The target is a secretion system C-terminal sorting domain-containing protein from an unclassified Imperialibacter, possibly a single domain of it: MAPAVTGVGDNLADKVQVYPNPAQSYIEVMLPDNITKASYRLTQISGQVVKYGDMQLNGGKTKITVEDIGPGVYLLDISGVRYTEVFRVIKN

The starting design is a helical minibinder of 89 residues: ERFYERYGSEELFRAMVRFQEENYRRLGERISGEELRRRVIELTRREMEIFFEMSREERLRALRQDFRDAERDGGRALMELIRRMYRLL

Predicted complex (target, then binder):
Amino acid sequence: MAPAVTGVGDNLADKVQVYPNPAQSYIEVMLPDNITKASYRLTQISGQVVKYGDMQLNGGKTKITVEDIGPGVYLLDISGVRYTEVFRVIKN
Amino acid sequence: ERFYERYGSEELFRAMVRFQEENYRRLGERISGEELRRRVIELTRREMEIFFEMSREERLRALRQDFRDAERDGGRALMELIRRMYRLL
């Protein structure tokens, strides 16, 4: 049967992936390939930074260990050149 | 849209923005001051929205935990910020 016409301009590949959420021992973050430089910060709701570091690029995963922090709601900031995202992460 | 227009506390919003700017600088900020402020405003808006979407009990629990950590580390500015957040409860 004839294939479906693919759309032009759909850019779902730019989405950052953060998992698992809720997290227990770690959070893994995957960045789209078009991000050339980025870092992360994991903060408490008050803004207190509890983890930070540079991101793995080019399809790599960045693993953030969280077994040493208490249960609760945290915010994951990812920033780079012309790129800023904030994710809510629940630690069990 | 601006957080304080929705929740009515411009003072807290600005204090959070200043606190976050200092955090970025303390940890090796890599972007211009103007771009940093823009990003921090976006970040702070998201953070405060999450805070107010939480239940009152969740907010109190989280703030209590954060305050204990700030006391342990001697973070006077953070303790005052947390007190301001308490006043919104």

The site combines a target loop, running from Gln44 to Val49, with neighboring strands. These strands present the nonpolar Val73, Leu75 and Val86 among the charged Arg41, Asp77 and Arg88. All structures and effects on binding described here come from computational prediction rather than measurement. Each candidate is compared with the baseline, the best design up to that point, and mutated residues always belong to the binder.

The first candidate changes Phe19 to Ile, Ile50 to Tyr and Phe51 to Leu. The original side chains rest on the target's Gly47, its Leu75 and Arg88, and its Ile45, respectively. Computed binding goes down sharply, and no reliable binding mode emerges. Reshaping these nonpolar contacts together may spoil the fit, though no single mutation can be blamed.

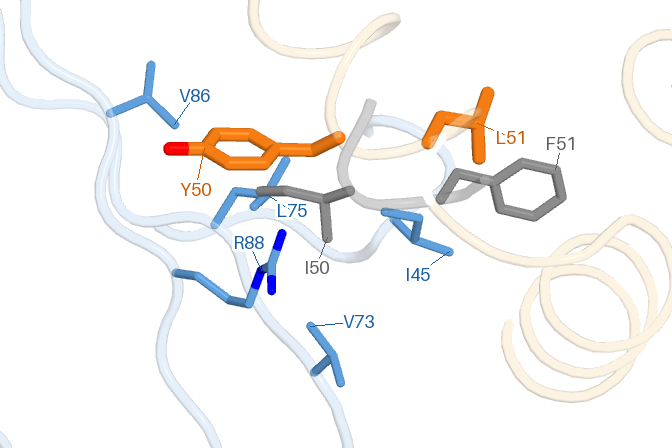
Ile50 to Tyr and Phe51 to Leu near the target's Ile45, Leu75 and Arg88, with old side chains gray, new ones orange and target residues blue. The close-ups each come from a single predicted structure, whose polar contacts are dashed; some don't hold up in repeat predictions, and the text doesn't count them.

Next come Leu27 to Val, Glu35 to Arg and Met85 to His. Leu27 lies against the target's Arg41, Val49 and Tyr52, Glu35 has no lasting contact, and Met85 grazes the target loop. The set is predicted to destabilize the complex severely, leaving the binder's placement uncertain. Valine may be too short to span leucine's partners.

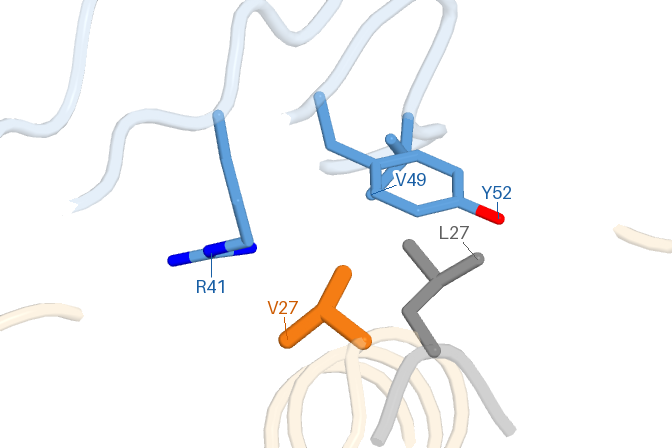
Leu27 to Val beside the target's Arg41, Val49 and Tyr52.

Arg46 to Phe and Ile50 to Tyr put rings on adjacent turns of the third helix, where Arg46 touches the target's Val86 and Ile50 its Leu75 and Arg88. Computed binding goes down, with no dependable docking. The rings may be hard to accommodate against the strands.

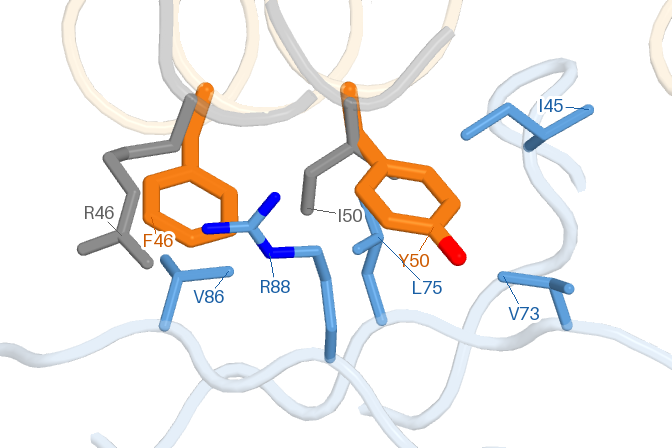
Arg46 to Phe and Ile50 to Tyr near the target's Leu75, Val86 and Arg88.

Another candidate combines Asn23 to Phe, Leu43 to Lys and Arg46 to Leu. Asn23 hydrogen-bonds to the backbone of the target's Gly47 and touches its Val49, while Leu43 covers its Asp77 and Val86 and Arg46 also meets Val86. The combination is predicted to destabilize the complex. Phe23 retains the target's Val49, Lys43 only its Asp77, and Leu46 touches its Val5 and Val86. The backbone hydrogen bond disappears, as does the binder's Phe19 contact with Gly47, suggesting a looser hold on the loop.

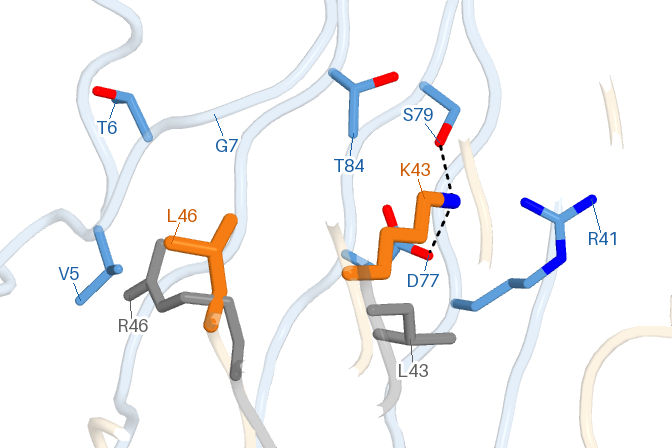
Leu43 to Lys and Arg46 to Leu near the target's Val5, Asp77 and Thr84.

Leu27 to Glu is paired with Arg46 to His, replacing contacts with the target's Arg41, Val49 and Tyr52 and with its Val86. Computed binding is essentially unchanged, so the baseline stays. Glu27 forms a salt bridge with the target's Arg41 and keeps its Tyr52, His46 still meets its Val86, and the binder's Glu58 pairs with its Arg88. Charge pairing may offset the lost packing on Val49.

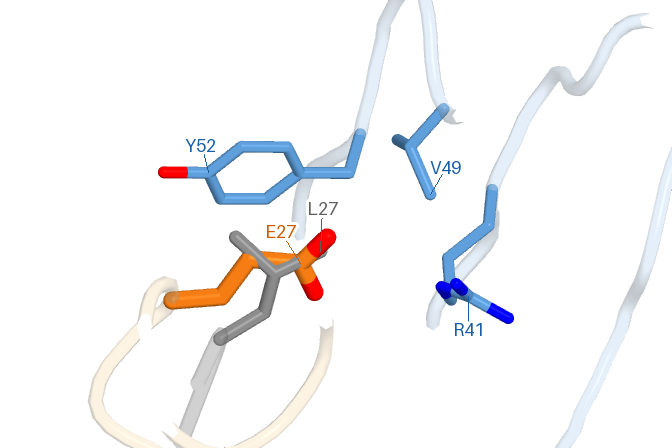
Leu27 to Glu with the target's Arg41, Val49 and Tyr52.

Gln20 to Asp and Leu27 to Asn alter a hydrogen bond to the target's Arg41 and the packing on its Arg41, Val49 and Tyr52. Here computed binding goes down steeply, and the binder finds no convincing position. Aspartate has less reach than glutamine, and asparagine offers neither leucine's nonpolar surface nor glutamate's charge, so either could contribute.

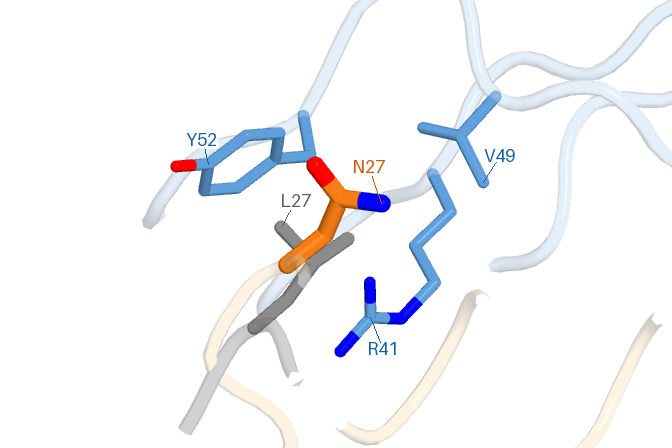
Leu27 to Asn against the target's Arg41, Val49 and Tyr52.

Phe19 to Ala and Met85 to Asn shrink the side chain over the target's Gly47 and one that brushes its Ile45 and Ser46. This pair is predicted to destabilize the complex. Neither replacement keeps a consistent contact, and the binder's Asp66, Leu78 and Ile82 lose interactions with the target's Ser46 or Gln48. New contacts with its Val73 and Arg88 apparently do not make up for the weakened grip on the loop.

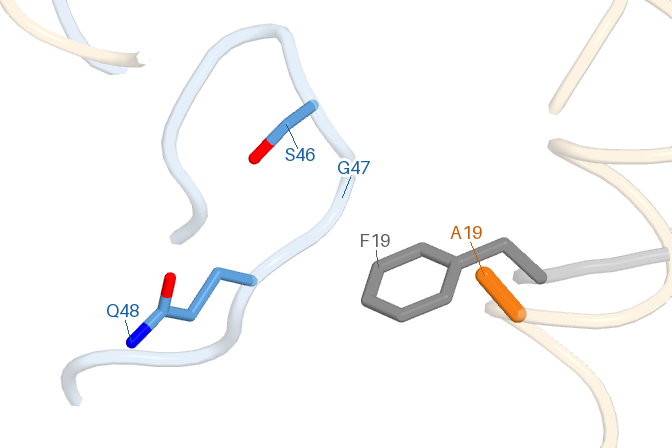
Phe19 to Ala over the target's Ser46, Gly47 and Gln48.

The following candidate changes Gln20, Tyr24 and Tyr86 each to Phe. Gln20 hydrogen-bonds to the target's Arg41, Tyr24 leans on that arginine, and Tyr86 has no regular partner. Computed binding goes down by a wide margin, without a trustworthy arrangement of the chains. Removing polar groups near a charged target residue is a plausible cause.

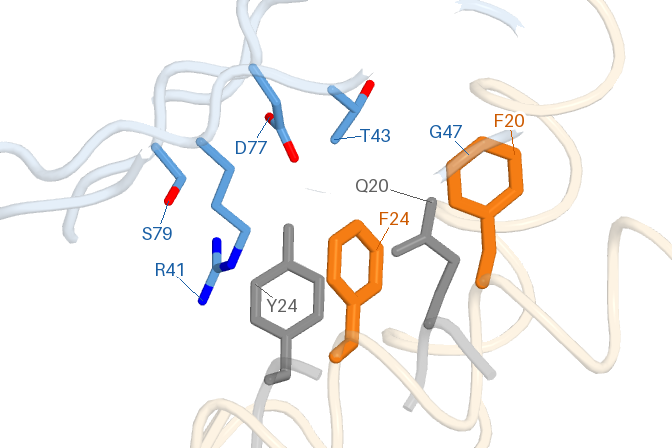
Gln20 to Phe and Tyr24 to Phe near the target's Arg41, Gly47 and Asp77.

Phe19 to Leu and Ile50 to Ala trim the residues on the target's Gly47 and on its Leu75 and Arg88. The two are predicted to destabilize the complex. Leu19 still reaches the glycine, but Ala50 only skims the target's Leu75, which probably leaves that nonpolar patch poorly covered.

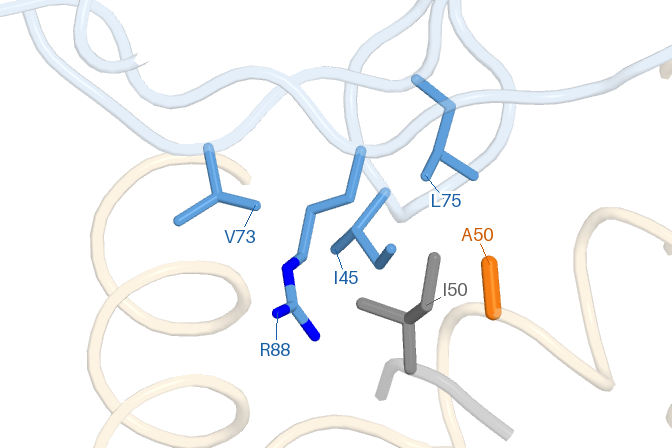
Ile50 to Ala facing the target's Leu75 and Arg88.

Tyr24 to Asp and Leu27 to Trp both replace residues lying on the target's Arg41, with Leu27 also touching its Val49 and Tyr52. Computed binding goes down. Yet Asp24 forms a salt bridge with that arginine, Trp27 keeps leucine's partners, and the binder's Glu58 pairs with the target's Arg88. These contacts do not explain the decline.

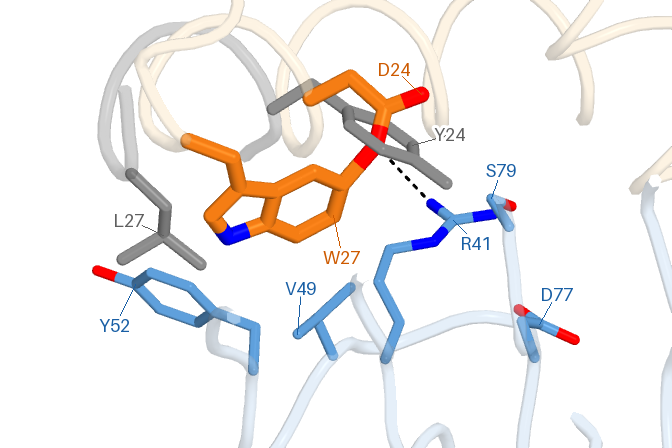
Tyr24 to Asp and Leu27 to Trp around the target's Arg41, Val49 and Tyr52.

Asn23 to Leu and Arg46 to Val affect the hydrogen bond to the target's Gly47 backbone and the contacts with its Val49 and Val86. They are predicted to destabilize the complex greatly, and the docking becomes unreliable. Leucine is about the size of asparagine but cannot hydrogen-bond through its side chain, which may account for part of the loss.

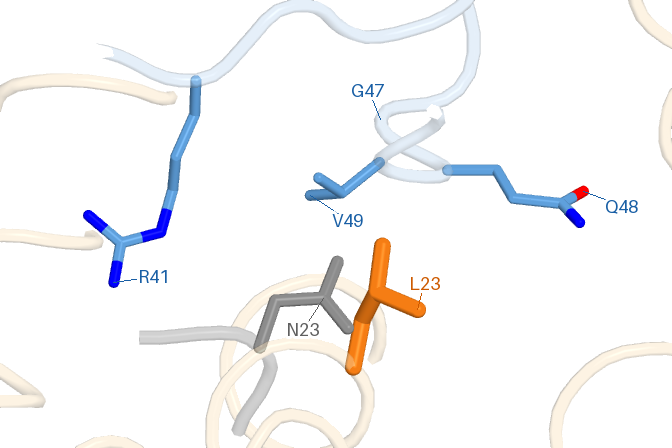
Asn23 to Leu beside the target's Gly47, Gln48 and Val49.

Asn23 to Glu, Asp66 to Tyr and Ile82 to Lys all face the target loop. Asn23 bonds to its Gly47 backbone, Asp66 hydrogen-bonds to its Gln44 and Ser46, and Ile82 rests on Ser46. Computed binding goes down, and no clear binding mode remains. Glutamate lacks asparagine's hydrogen-bond donor, and tyrosine is probably too bulky to reproduce aspartate's bonds.

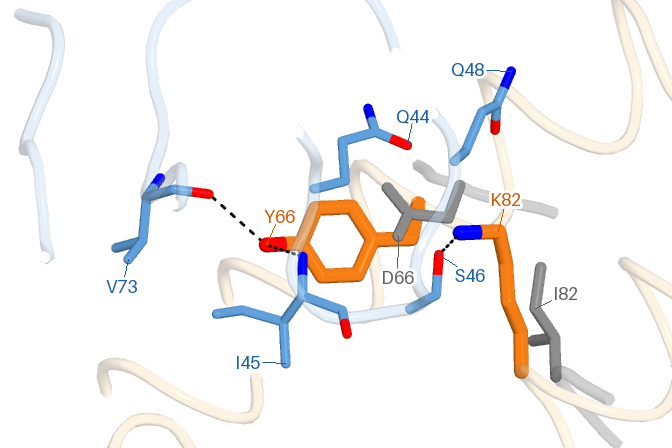
Asp66 to Tyr and Ile82 to Lys around the target's Gln44, Ser46 and Gln48.

Met16 to Leu, Gln20 to Tyr and Asp66 to Thr come next. Met16 lightly touches the target loop, Gln20 bonds to the target's Arg41, and Asp66 to its Gln44 and Ser46. The trio is predicted to destabilize the complex strongly, with the binder's position unresolved. Tyrosine and threonine can both hydrogen-bond, but their shapes may put the polar groups in unsuitable places.

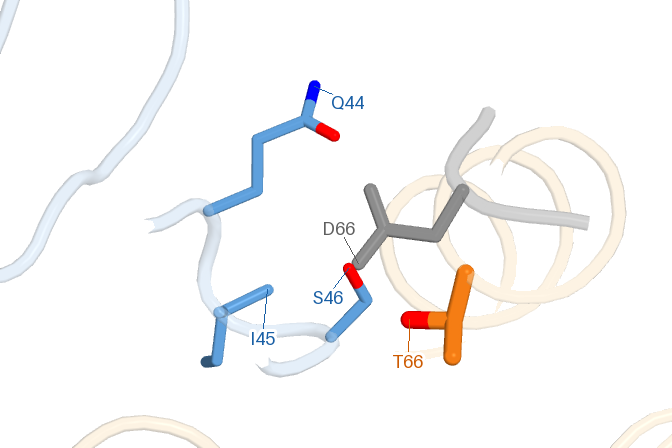
Asp66 to Thr at the target's Gln44, Ile45 and Ser46.

Met16 to Phe, Phe19 to Leu and Ile50 to Leu exchange nonpolar residues that, in turn, graze the target's Ile45 and Ser46, cover its Gly47, and meet its Leu75 and Arg88. Computed binding goes down. Phe16 packs against the target's Ser46, Leu19 keeps its Gly47, and Leu50 lies on its Leu75, Val86 and Phe87. With further contacts appearing elsewhere, the structure offers no clear reason for the drop.

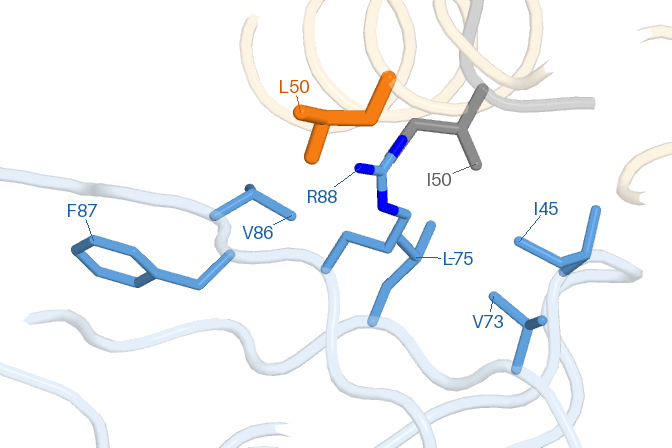
Ile50 to Leu among the target's Leu75, Val86, Phe87 and Arg88.

Glu47 to Met is tried with Asp66 to Asn. Glu47 sits on the target's Leu75, close to its like-charged Asp77, and Asp66 hydrogen-bonds to its Gln44 and Ser46. The pair is predicted to stabilize the complex, and this candidate becomes the baseline. Met47 packs on the target's Leu75 and Gly47. Asn66 keeps the bonds to the side chain and backbone of the target's Ser46, though it now only packs against Gln44. The binder's Gln20 gains a hydrogen bond to the target's Gly47 backbone. Relief of charge repulsion and a better nonpolar match are likely explanations, but neither mutation is tested alone.

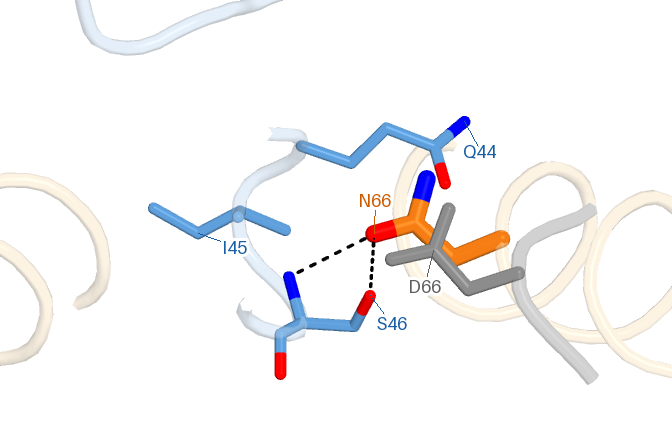
Asp66 to Asn alongside the target's Gln44, Ile45 and Ser46.

On this baseline, the next mutations are Gln20 to Asp, Met54 to Arg and Ala62 to Val. Gln20 bonds to the target's Gly47 backbone, while Met54 and Ala62 just brush its Val73 and Ile45, respectively. Computed binding goes down heavily, and the binder cannot be placed with confidence. Every candidate that replaces Gln20 shows a large predicted loss, which suggests that its long, neutral amide matters, although other mutations always accompany the change.

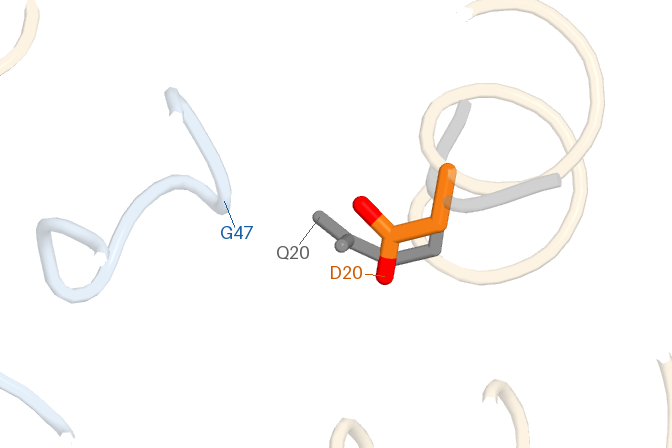
Gln20 to Asp near the target's Gly47, with the variant laid onto the baseline's pose.

Another set comprises Val40 to Ala, Gly75 to Tyr and Leu78 to Ser. Val40 and Gly75 make no persistent target contact, and Leu78 lies on the target's Ser46 and Gln48. Computed binding goes up, and all three mutations pass into the baseline. Ala40 still has no steady partner, but Tyr75 packs against the target's Gln48 and Ser78 hydrogen-bonds to it. The binder's Phe19 also reaches that glutamine, and its Glu29 settles on the target's Arg41. Giving Gln48 both a ring to lie against and a polar partner may explain the gain, though the contributions cannot be separated.

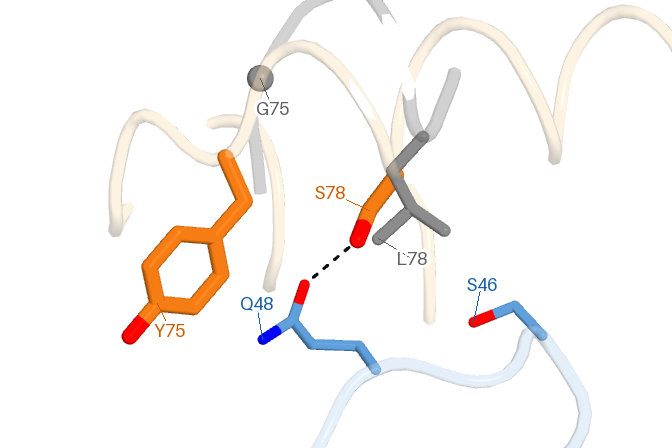
Gly75 to Tyr and Leu78 to Ser by the target's Ser46 and Gln48.

Phe19 to Trp, Glu29 to Asp and Arg46 to Lys each keep the residue's chemical class. Phe19 covers the target's Gly47 and Gln48, Glu29 forms a salt bridge with its Arg41, and Arg46 now only skims its Leu75 and Val86. Computed binding holds roughly level, and the baseline is retained. Trp19 keeps both loop contacts, the shorter Asp29 loses the salt bridge, and Lys46 packs more fully on the target's Leu75 and Val86. Small gains and losses may cancel.

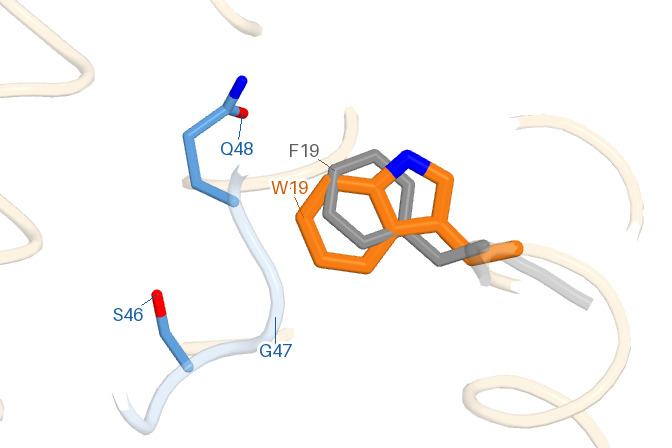
Phe19 to Trp above the target's Ser46, Gly47 and Gln48.

The best design carries Val40 to Ala, Glu47 to Met, Asp66 to Asn, Gly75 to Tyr and Leu78 to Ser. Its computed binding is far above that of the start, and its interface is modelled with confidence: ERFYERYGSEELFRAMVRFQEENYRRLGERISGEELRRRAIELTRRMMEIFFEMSREERLRALRQNFRDAERDGYRASMELIRRMYRLL

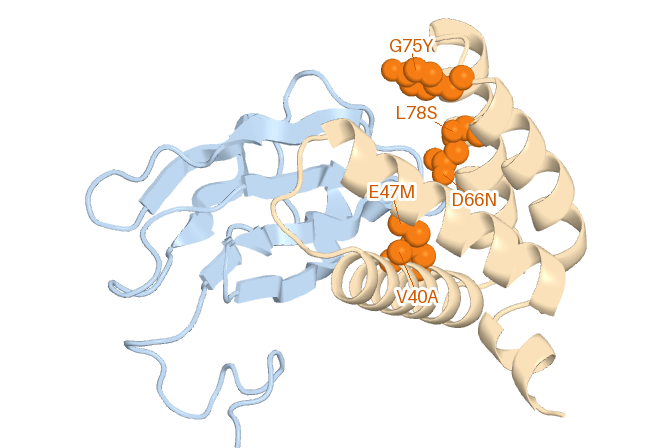
The final complex, with the target pale blue, the binder pale orange and the side chains that differ from the start as orange spheres.

The predictions favor a binder that surrounds the target's Gln44 to Val49 loop with well-fitted polar groups. That means amides at binder positions 20 and 23 for the Gly47 backbone, asparagine at 66 for Ser46, and tyrosine at 75 with serine at 78 for Gln48. An aromatic ring at binder position 19 suits Gly47, which has no side chain to obstruct it.

On the strands, they favor methionine at binder position 47 and isoleucine at 50 over the target's Leu75, with Phe51 covering the loop's Ile45. The target's Arg41 is served by the binder's Tyr24, Leu27 and Glu29, with glutamate apparently tolerated at 27, and the target's Arg88 pairs with the binder's Glu53. Binder position 46 appears to accept arginine, lysine or histidine.

The predictions argue against replacing the amides at binder positions 20 and 23, putting nonpolar residues at 46 or small or aliphatic ones at 19, reshaping Ile50, or keeping an acid at 47 beside the target's Asp77. Because every candidate changes several residues, these preferences are inferences from combinations, and an added contact or salt bridge does not by itself ensure stronger computed binding.